Recognition of a Solirubrobacter receiver domain by a nanobody

An arginine on a helix, neighbor to a histidine and a phenylalanine on a strand, marks this site on a response regulator receiver domain-containing protein from Solirubrobacter. An acidic loop leads into the strand. The structures and effects described here come from structure prediction, with no measurement of binding.

Target sequence: MPELPSALVVDDDPVSLMLLSAWATGAGLKPATATDGLQAHRILLSGLKPAVIVTDIEMPKLDGHALIKRVRENVALSTIPVIVVSSQPPEDEHEADHWFGKGDSARVTSVLRAVAAAAG

Starting nanobody: QVQLVESGGGLAKPGGSLRLSCVATGTISNINGAGWYRQAPGKDRELVAEILLLSVLFYADSVKGRFTISRDDAKNAVYLQMSDLKSEDTAVYYCNIASKSRRYGTIRIRLYWGQGTRVTVSS

The predicted pose of the binder on its target:
């Protein structure tokens, strides 16, 4: 019986996707992976209720900004914590709960562990 | 219009203590996260301490065990208790606060920065 809460991990770069997935697993989350915002959105609509979404911004088809907007506009999904991990700095206003750089692994992992603990 | 007012900086001796305060003025909905950054002369601004999602606390290695970040939601305030100060802690300290609001069913995070407070540690 799976007991681990899920993390939806979204990044079009395969190395980044692998690293984020490993961080989620190490934090006690079960990663579900997507390579762009459209695939991520389809996974959410299929009924996955992740404890957290970890997403890049620059992605093909549907970028991270657009993905977050769709998550926030859907009542069933709107409260899921969203963490951006991107090489782009944040603007003064955004829709993610936190915005981290690609080099911020310790900060990202700290949040993921707390999310896993709160969900378990 | 939200402004962050930092206070508590000043001159300290090595081994001394200071408490920095950062208070948000104006209308702010909820503090979603907060942090303290510092910039020494000739160096880049660096993260010192922060409060993240689910009240996770994070500290730079250089300040672990000496500095403590905290918040008081009723006062819209964030604090940095600095102990065992070293000359290397000399810098301008900036607070940052992320506020969370909901508008038209959309969650928005707005980042605010203070203007800085100077800390000088010298004998």
């Amino acid at each position: 019986m799976p007991e681990l809460p899920s993390a939806l991990v979204v990044d079009d770069d395969p190395v980044s996707l692998m690293l984020l997935s490993a961080w989620a697993t190490g934090a006690g989350l079960k990663p579900a992976t997507a390579t762009d915002g459209l695939q991520a959105h389809r996974i959410l609509l299929s009924g996955l209720k992740p404890a957290v979404i970890v997403t890049d911004i620059e992605m093909p088809k549907l970028d991270g900004h657009a993905l977050i907007k769709r998550v926030r506009e859907n009542v069933a999904l709107s409260t899921i914590p969203v963490i951006v991990v991107s090489s782009q700095p944040p603007e003064d206003e955004h829709e993610a709960d936190h915005w981290f750089g690609k080099g911020d692994s310790a900060r990202v992992t700290s949040v993921l562990r707390a999310v896993a603990a709160a969900a378990g | 219009q939200v402004q962050l007012v930092e206070s508590g900086g000043g001159l300290a001796k090595p081994g001394g203590s200071l408490r920095l305060s950062c208070v948000a003025t104006g209308t702010i909905s909820n503090i979603n996260g907060a942090g303290w950054y510092r910039q020494a002369p000739g160096k880049d601004r660096e993260l010192v301490a922060e409060i993240l999602l689910l009240s996770v606390l994070f500290y730079a290695d250089s300040v672990k065990g000496r500095f403590t970040i905290s918040r008081d939601d009723a006062k819209n305030a964030v604090y940095l208790q600095m102990s065992d100060l070293k000359s290397e802690d000399t810098a301008v300290y900036y607070c940052n606060i992320a506020s969370k609001s909901r508008r038209y069913g959309t969650i928005r995070i707005r980042l605010y920065w203070g203007q800085g407070t100077r800390v000088t540690v010298s004998s």

Residues are numbered sequentially along each chain, not by an antibody scheme. The target's Arg107 pairs with the nanobody's Glu50 and is flanked by its Leu47 and Phe58. CDR2 covers the target's helix and strand, while CDR3 follows the acidic loop. Each variant is made from the best design so far, called the reference, and compared with it. All substitutions are in the nanobody.

L53I with I107P is favored by the calculation. In CDR2, Ile53 keeps the leucine's backbone hydrogen bond to the target's His98 and its packing on His98 and Val111, but trades Pro81 for Asp97. In CDR3, Pro107 rests on the target's Arg72 as isoleucine did. Both new residues restrict the backbone and may steady their loops, though their contributions cannot be separated. The variant becomes the reference.

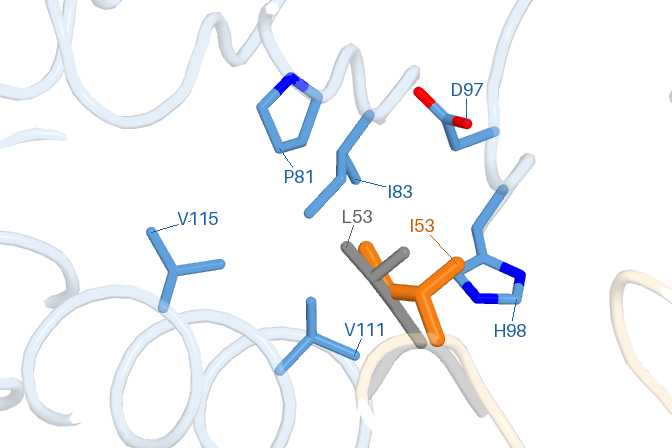
L53I beside the target's Asp97, His98 and Val111, with the old side chain gray, the new one orange and target residues blue. These views use one predicted model apiece and draw its polar contacts as dashes; some don't hold up in repeat predictions, and the text doesn't count them.

The calculation strongly disfavors F58S, R108E and I109P together, and finds no reliable binding mode. Serine removes the ring that covered the target's Ala106 and Arg107. Glutamate puts negative charge where arginine paired with the target's Glu93 and Glu95. Proline lacks an amide hydrogen, which could break the backbone pairing of position 109 with the target's His94. Any of these might suffice.

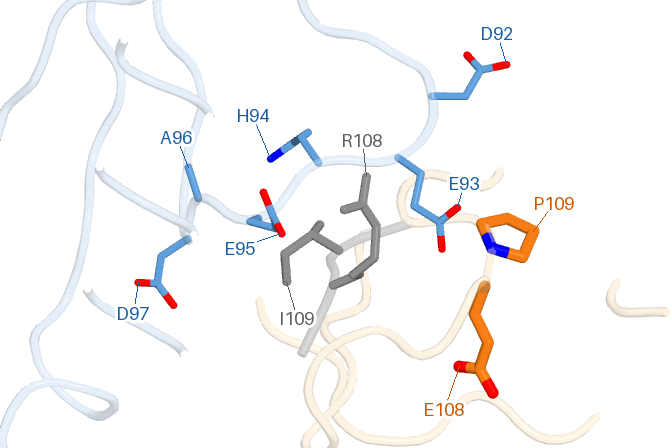
R108E and I109P, laid onto the reference pose, along the target's loop from Asp92 to Asp97.

N32I with R108Y is also strongly disfavored. In CDR1, Asn32 made a hydrogen bond to the backbone of the target's Asp97, which isoleucine's side chain cannot do. Tyr108 lies against the target's Glu93 but forms no salt bridge, and the nanobody's Ile53 slips off Asp97. The lost polar contacts are the likely cost.

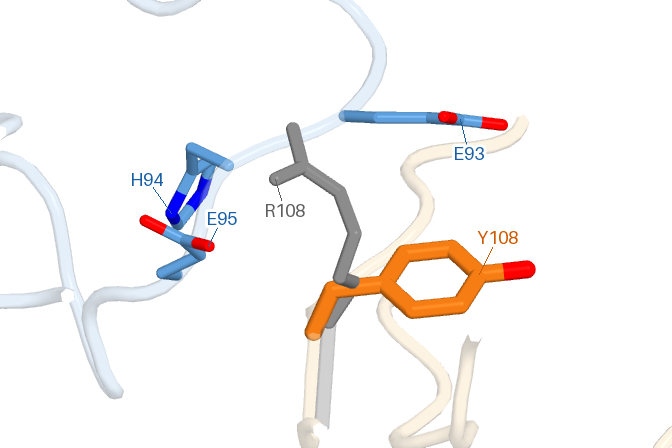
R108Y near the target's Glu93, His94 and Glu95.

G33S, K100R and Y104G are favored as a set and are carried forward. Arg100 in CDR3 preserves lysine's salt bridge to the target's Asp97, despite lying near the like charge of the target's Arg72. Ser33 grazes the target's His98, position 104 makes no lasting contact before or after, and the nanobody's Leu111 gains packing on Asp92. These small changes do not clearly explain the gain.

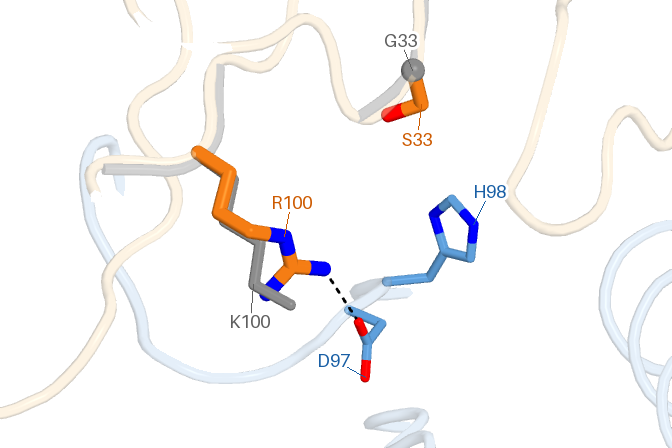
K100R and G33S with the target's Asp97 and His98.

Combining E50I, F58M and R108I gives a strongly disfavored variant. Met58 still covers the target's Ala106 and Arg107, but Ile50 hardly reaches the arginine that glutamate paired with, and Ile108 gives up the salt bridge to the target's Glu95. New packing of the nanobody's Leu52 on Arg107 appears to be a poor substitute for charge pairing.

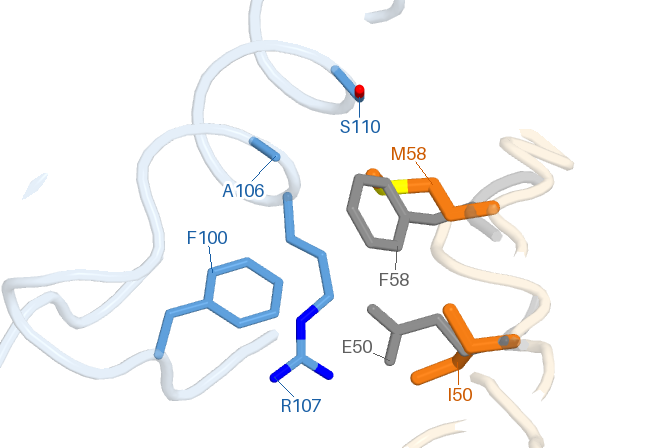
F58M and E50I around the target's Ala106 and Arg107.

L52F with F58Y is disfavored by the calculation. Phe52 retains leucine's contacts with the target's His98, Phe100 and Val111 and extends to Arg107, while Tyr58 packs as phenylalanine did. Elsewhere the nanobody's Val56 gains the target's Ala114 and its Pro107 leaves Arg72, suggesting that added bulk shifts the fit.

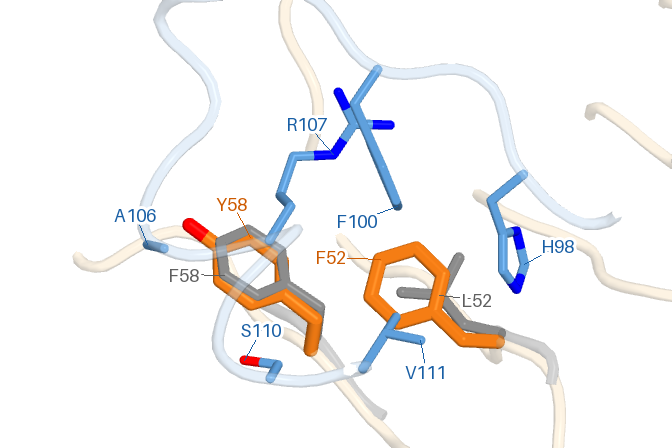
L52F and F58Y against the target's His98, Phe100, Ala106, Arg107 and Val111.

Paired with I28L, L52F is again disfavored. Position 28 in CDR1 stays clear of the target with either side chain, and Phe52 makes the same contacts as in the preceding variant, so suspicion falls on the ring.

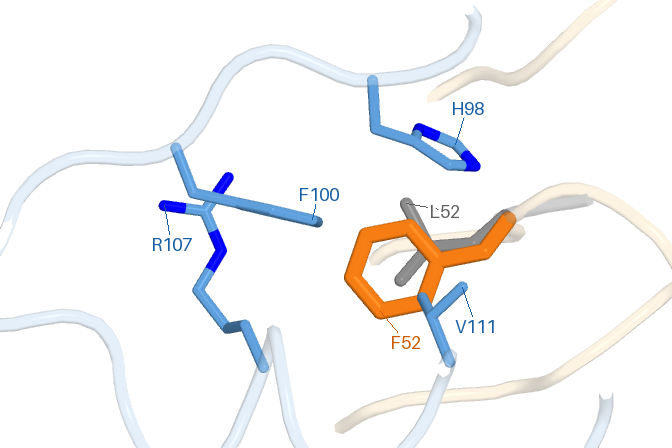
L52F among the target's His98, Phe100, Arg107 and Val111.

The calculation likewise disfavors L52F with R102Y. Position 102 in CDR3 has no persistent contact, and Phe52 once more reaches the target's Arg107. With the same result alongside different partners, the simplest inference is that leucine fits the space between strand and helix better, even though phenylalanine touches more of it.

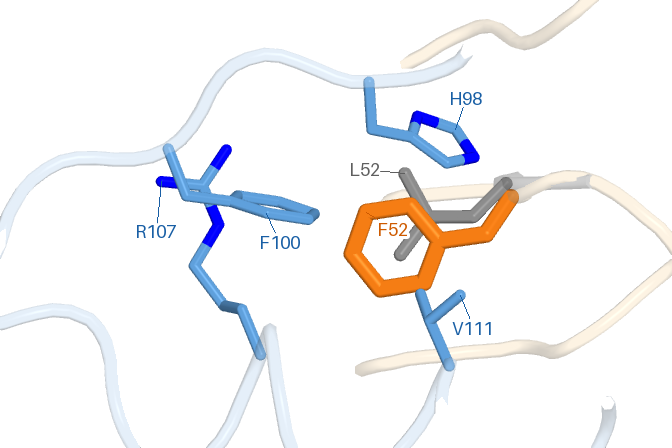
L52F between the target's His98 and Phe100 and its Arg107 and Val111.

I53S with T106G is strongly disfavored. Ser53 keeps the backbone hydrogen bond to the target's His98 and adds another hydrogen bond to that residue, but loses the packing on Asp97 and Val111. Position 106 in CDR3 only brushes the target's Arg72 either way. A hydroxyl probably cannot repay the lost nonpolar contact, although glycine may also loosen CDR3.

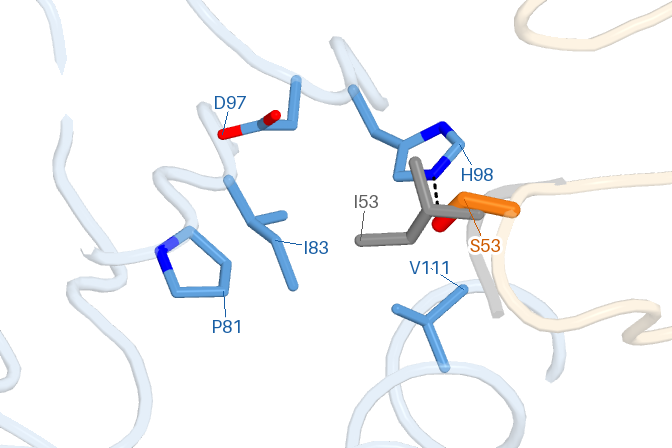
I53S near the target's Asp97, His98 and Val111.

V56A, P107R and R108S together are neither favored nor disfavored, and the reference stands. Ala56 adds the target's Val111 to valine's contact with Ser110, while the nanobody's Leu57 gains a backbone hydrogen bond to Ser110 and its Leu54 reaches Ala118. Ser108 loses the salt bridge to the target's Glu95 but forms a hydrogen bond to Glu93. The new arginine at 107 pairs with the target's Asp97, close to the like charge of Arg72. Gains and losses may cancel, and arginine at 108 is evidently replaceable in this setting.

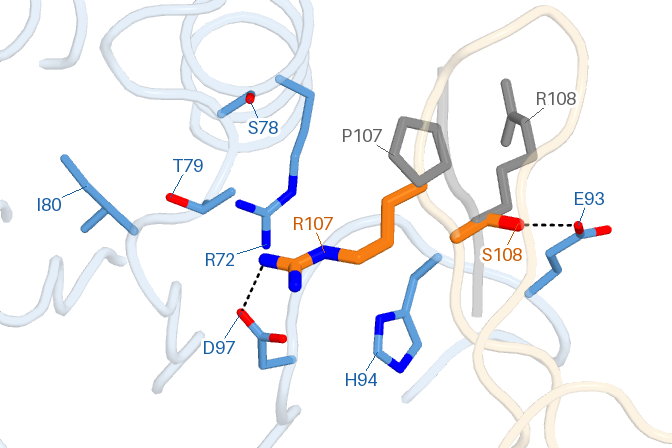
P107R and R108S with the target's Arg72, Glu93 and Asp97.

The set S33R, F58Y and L111R is strongly disfavored by the calculation. Arg33 packs and hydrogen bonds on the target's His98, but neighboring Asn32 loses its bond to the target's Asp97. Tyr58 holds the target's Arg107 without Ala106. Arg111 keeps the backbone bond to the target's Asp92, yet loses leucine's packing and forms no salt bridge. Crowding at position 33 is one plausible cause.

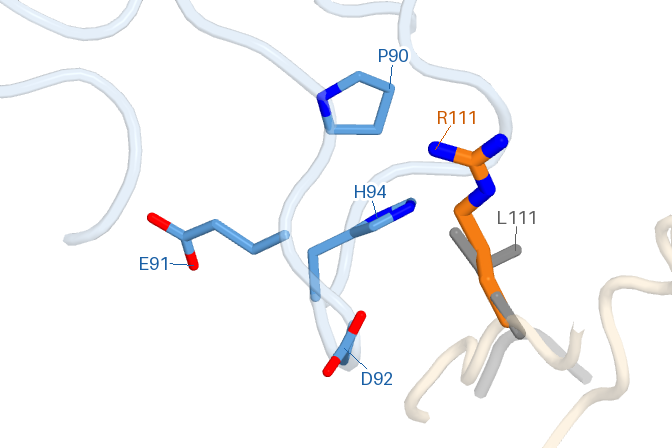
L111R beside the target's Pro90, Glu91 and Asp92.

S55D with P107I leaves the calculation essentially indifferent and is not retained. Position 55 in CDR2 remains off the target, and Ile107 packs on the target's Arg72 just as proline does. This hints that proline was not the main source of the earlier gain with L53I.

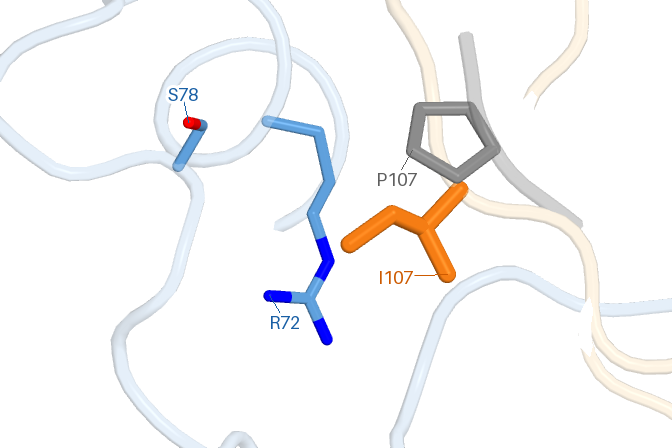
P107I next to the target's Arg72 and Ser78.

V56P with I109G is strongly disfavored, and no dependable complex is predicted. Proline may distort CDR2 where valine met the target's Ser110. Glycine removes the side chain that lay on the target's His94 and may make the backbone pairing there too flexible.

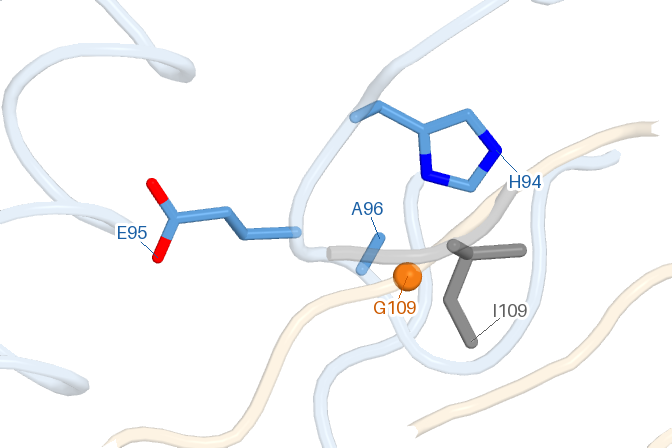
I109G opposite the target's His94, Glu95 and Ala96.

N32S, E50S and L52D are strongly disfavored too, again without a credible pose. The serines shorten the side chains that bonded to the target's Asp97 backbone and Arg107. Aspartate brings a charge to the largely nonpolar patch of His98, Phe100 and Val111, where shedding its water is probably costly.

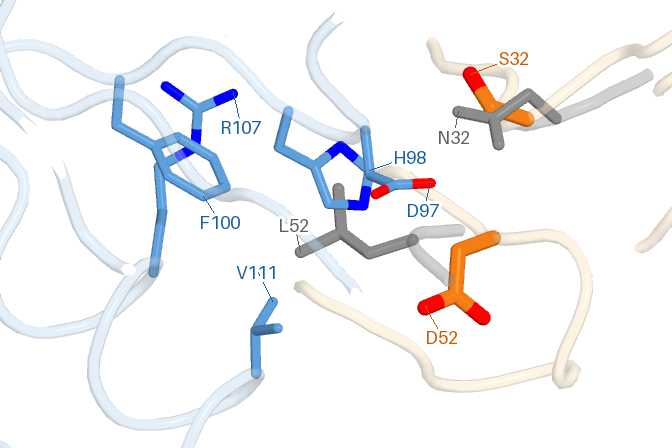
L52D and N32S, laid onto the reference pose, near the target's Asp97, His98, Phe100 and Val111.

The calculation favors V56A with L111G, and this variant becomes the reference. As before, Ala56 packs on the target's Ser110 and Val111, and the nanobody's Leu57 forms a backbone hydrogen bond to Ser110. The smaller side chain seems to let CDR2 settle closer to the helix. Gly111 gives up both packing and backbone bonding to the target's Asp92, so those contacts appear dispensable here, though neither substitution is tested alone.

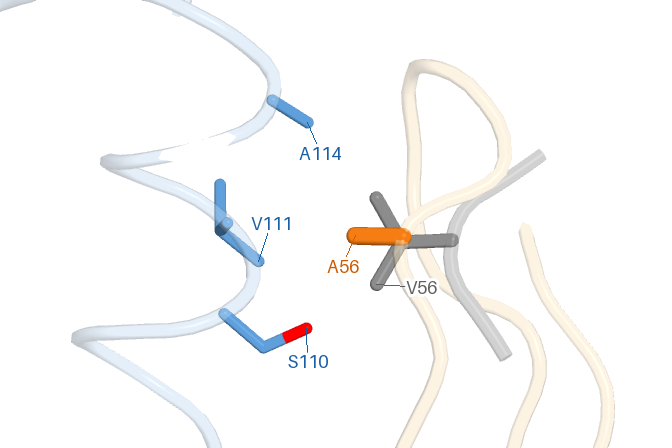
V56A against the target's Ser110, Val111 and Ala114.

L54Y with A56G is disfavored. Tyr54 covers the same target residues as leucine, Ala114, Val115 and Ala118. Gly56 loses alanine's packing and only skims Ser110 and Ala114, while the nanobody's Leu52 picks up Ser110. Removing the methyl group may leave a gap, or the tyrosine may be too bulky.

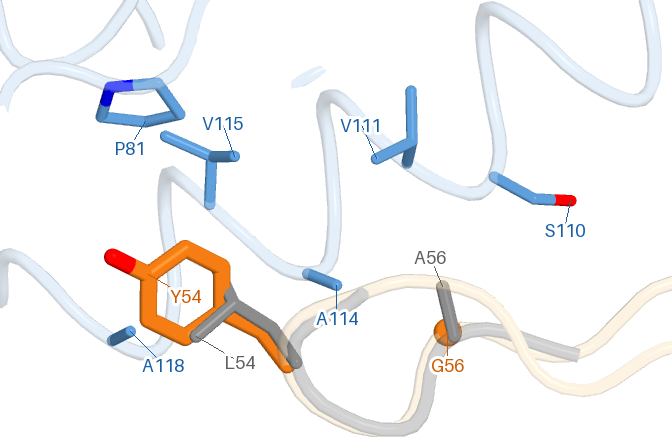
L54Y and A56G along the target's helix from Ser110 to Ala118.

The best design overall carries G33S, L53I, V56A, K100R, Y104G, I107P and L111G. It is strongly favored over the starting nanobody, and its interface is predicted with confidence.

Final nanobody: QVQLVESGGGLAKPGGSLRLSCVATGTISNINSAGWYRQAPGKDRELVAEILILSALFYADSVKGRFTISRDDAKNAVYLQMSDLKSEDTAVYYCNIASRSRRGGTPRIRGYWGQGTRVTVSS

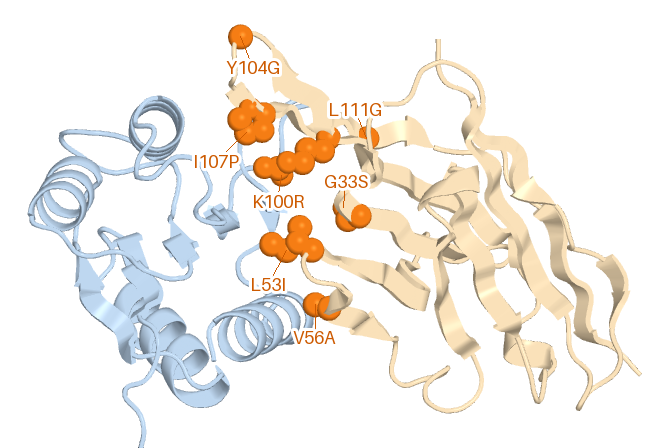
The final complex, with the target pale blue, the nanobody pale orange and side chains that differ from the start as orange spheres.

On the target's helix and strand, the predictions favor closely fitted nonpolar side chains from CDR2: leucine at 52 against His98, Phe100 and Val111, isoleucine at 53 with its backbone bonded to His98, leucine at 54 on Ala114, Val115 and Ala118, and a small alanine at 56 beside Ser110. The target's Arg107 is best served by the nanobody's Glu50, with Leu47 and Phe58 packed around it.

Along the target's acidic loop, they favor positive charge and backbone pairing. In the final model the nanobody's Arg100, Arg103 and Arg108 pair with Asp97, Glu93 and Glu95 respectively, its Asn32 bonds to the backbone of Asp97, and its Ile109 runs alongside His94. Nanobody position 107 accepts proline or isoleucine, and 111 needs no large side chain.

The predictions argue most consistently against a ring at nanobody position 52. On the evidence of combined substitutions, they also discourage charge at 52, a small polar residue at 53, proline or glycine at 56 or 109, and removing Asn32, Glu50 or, without compensation, the charge at 108.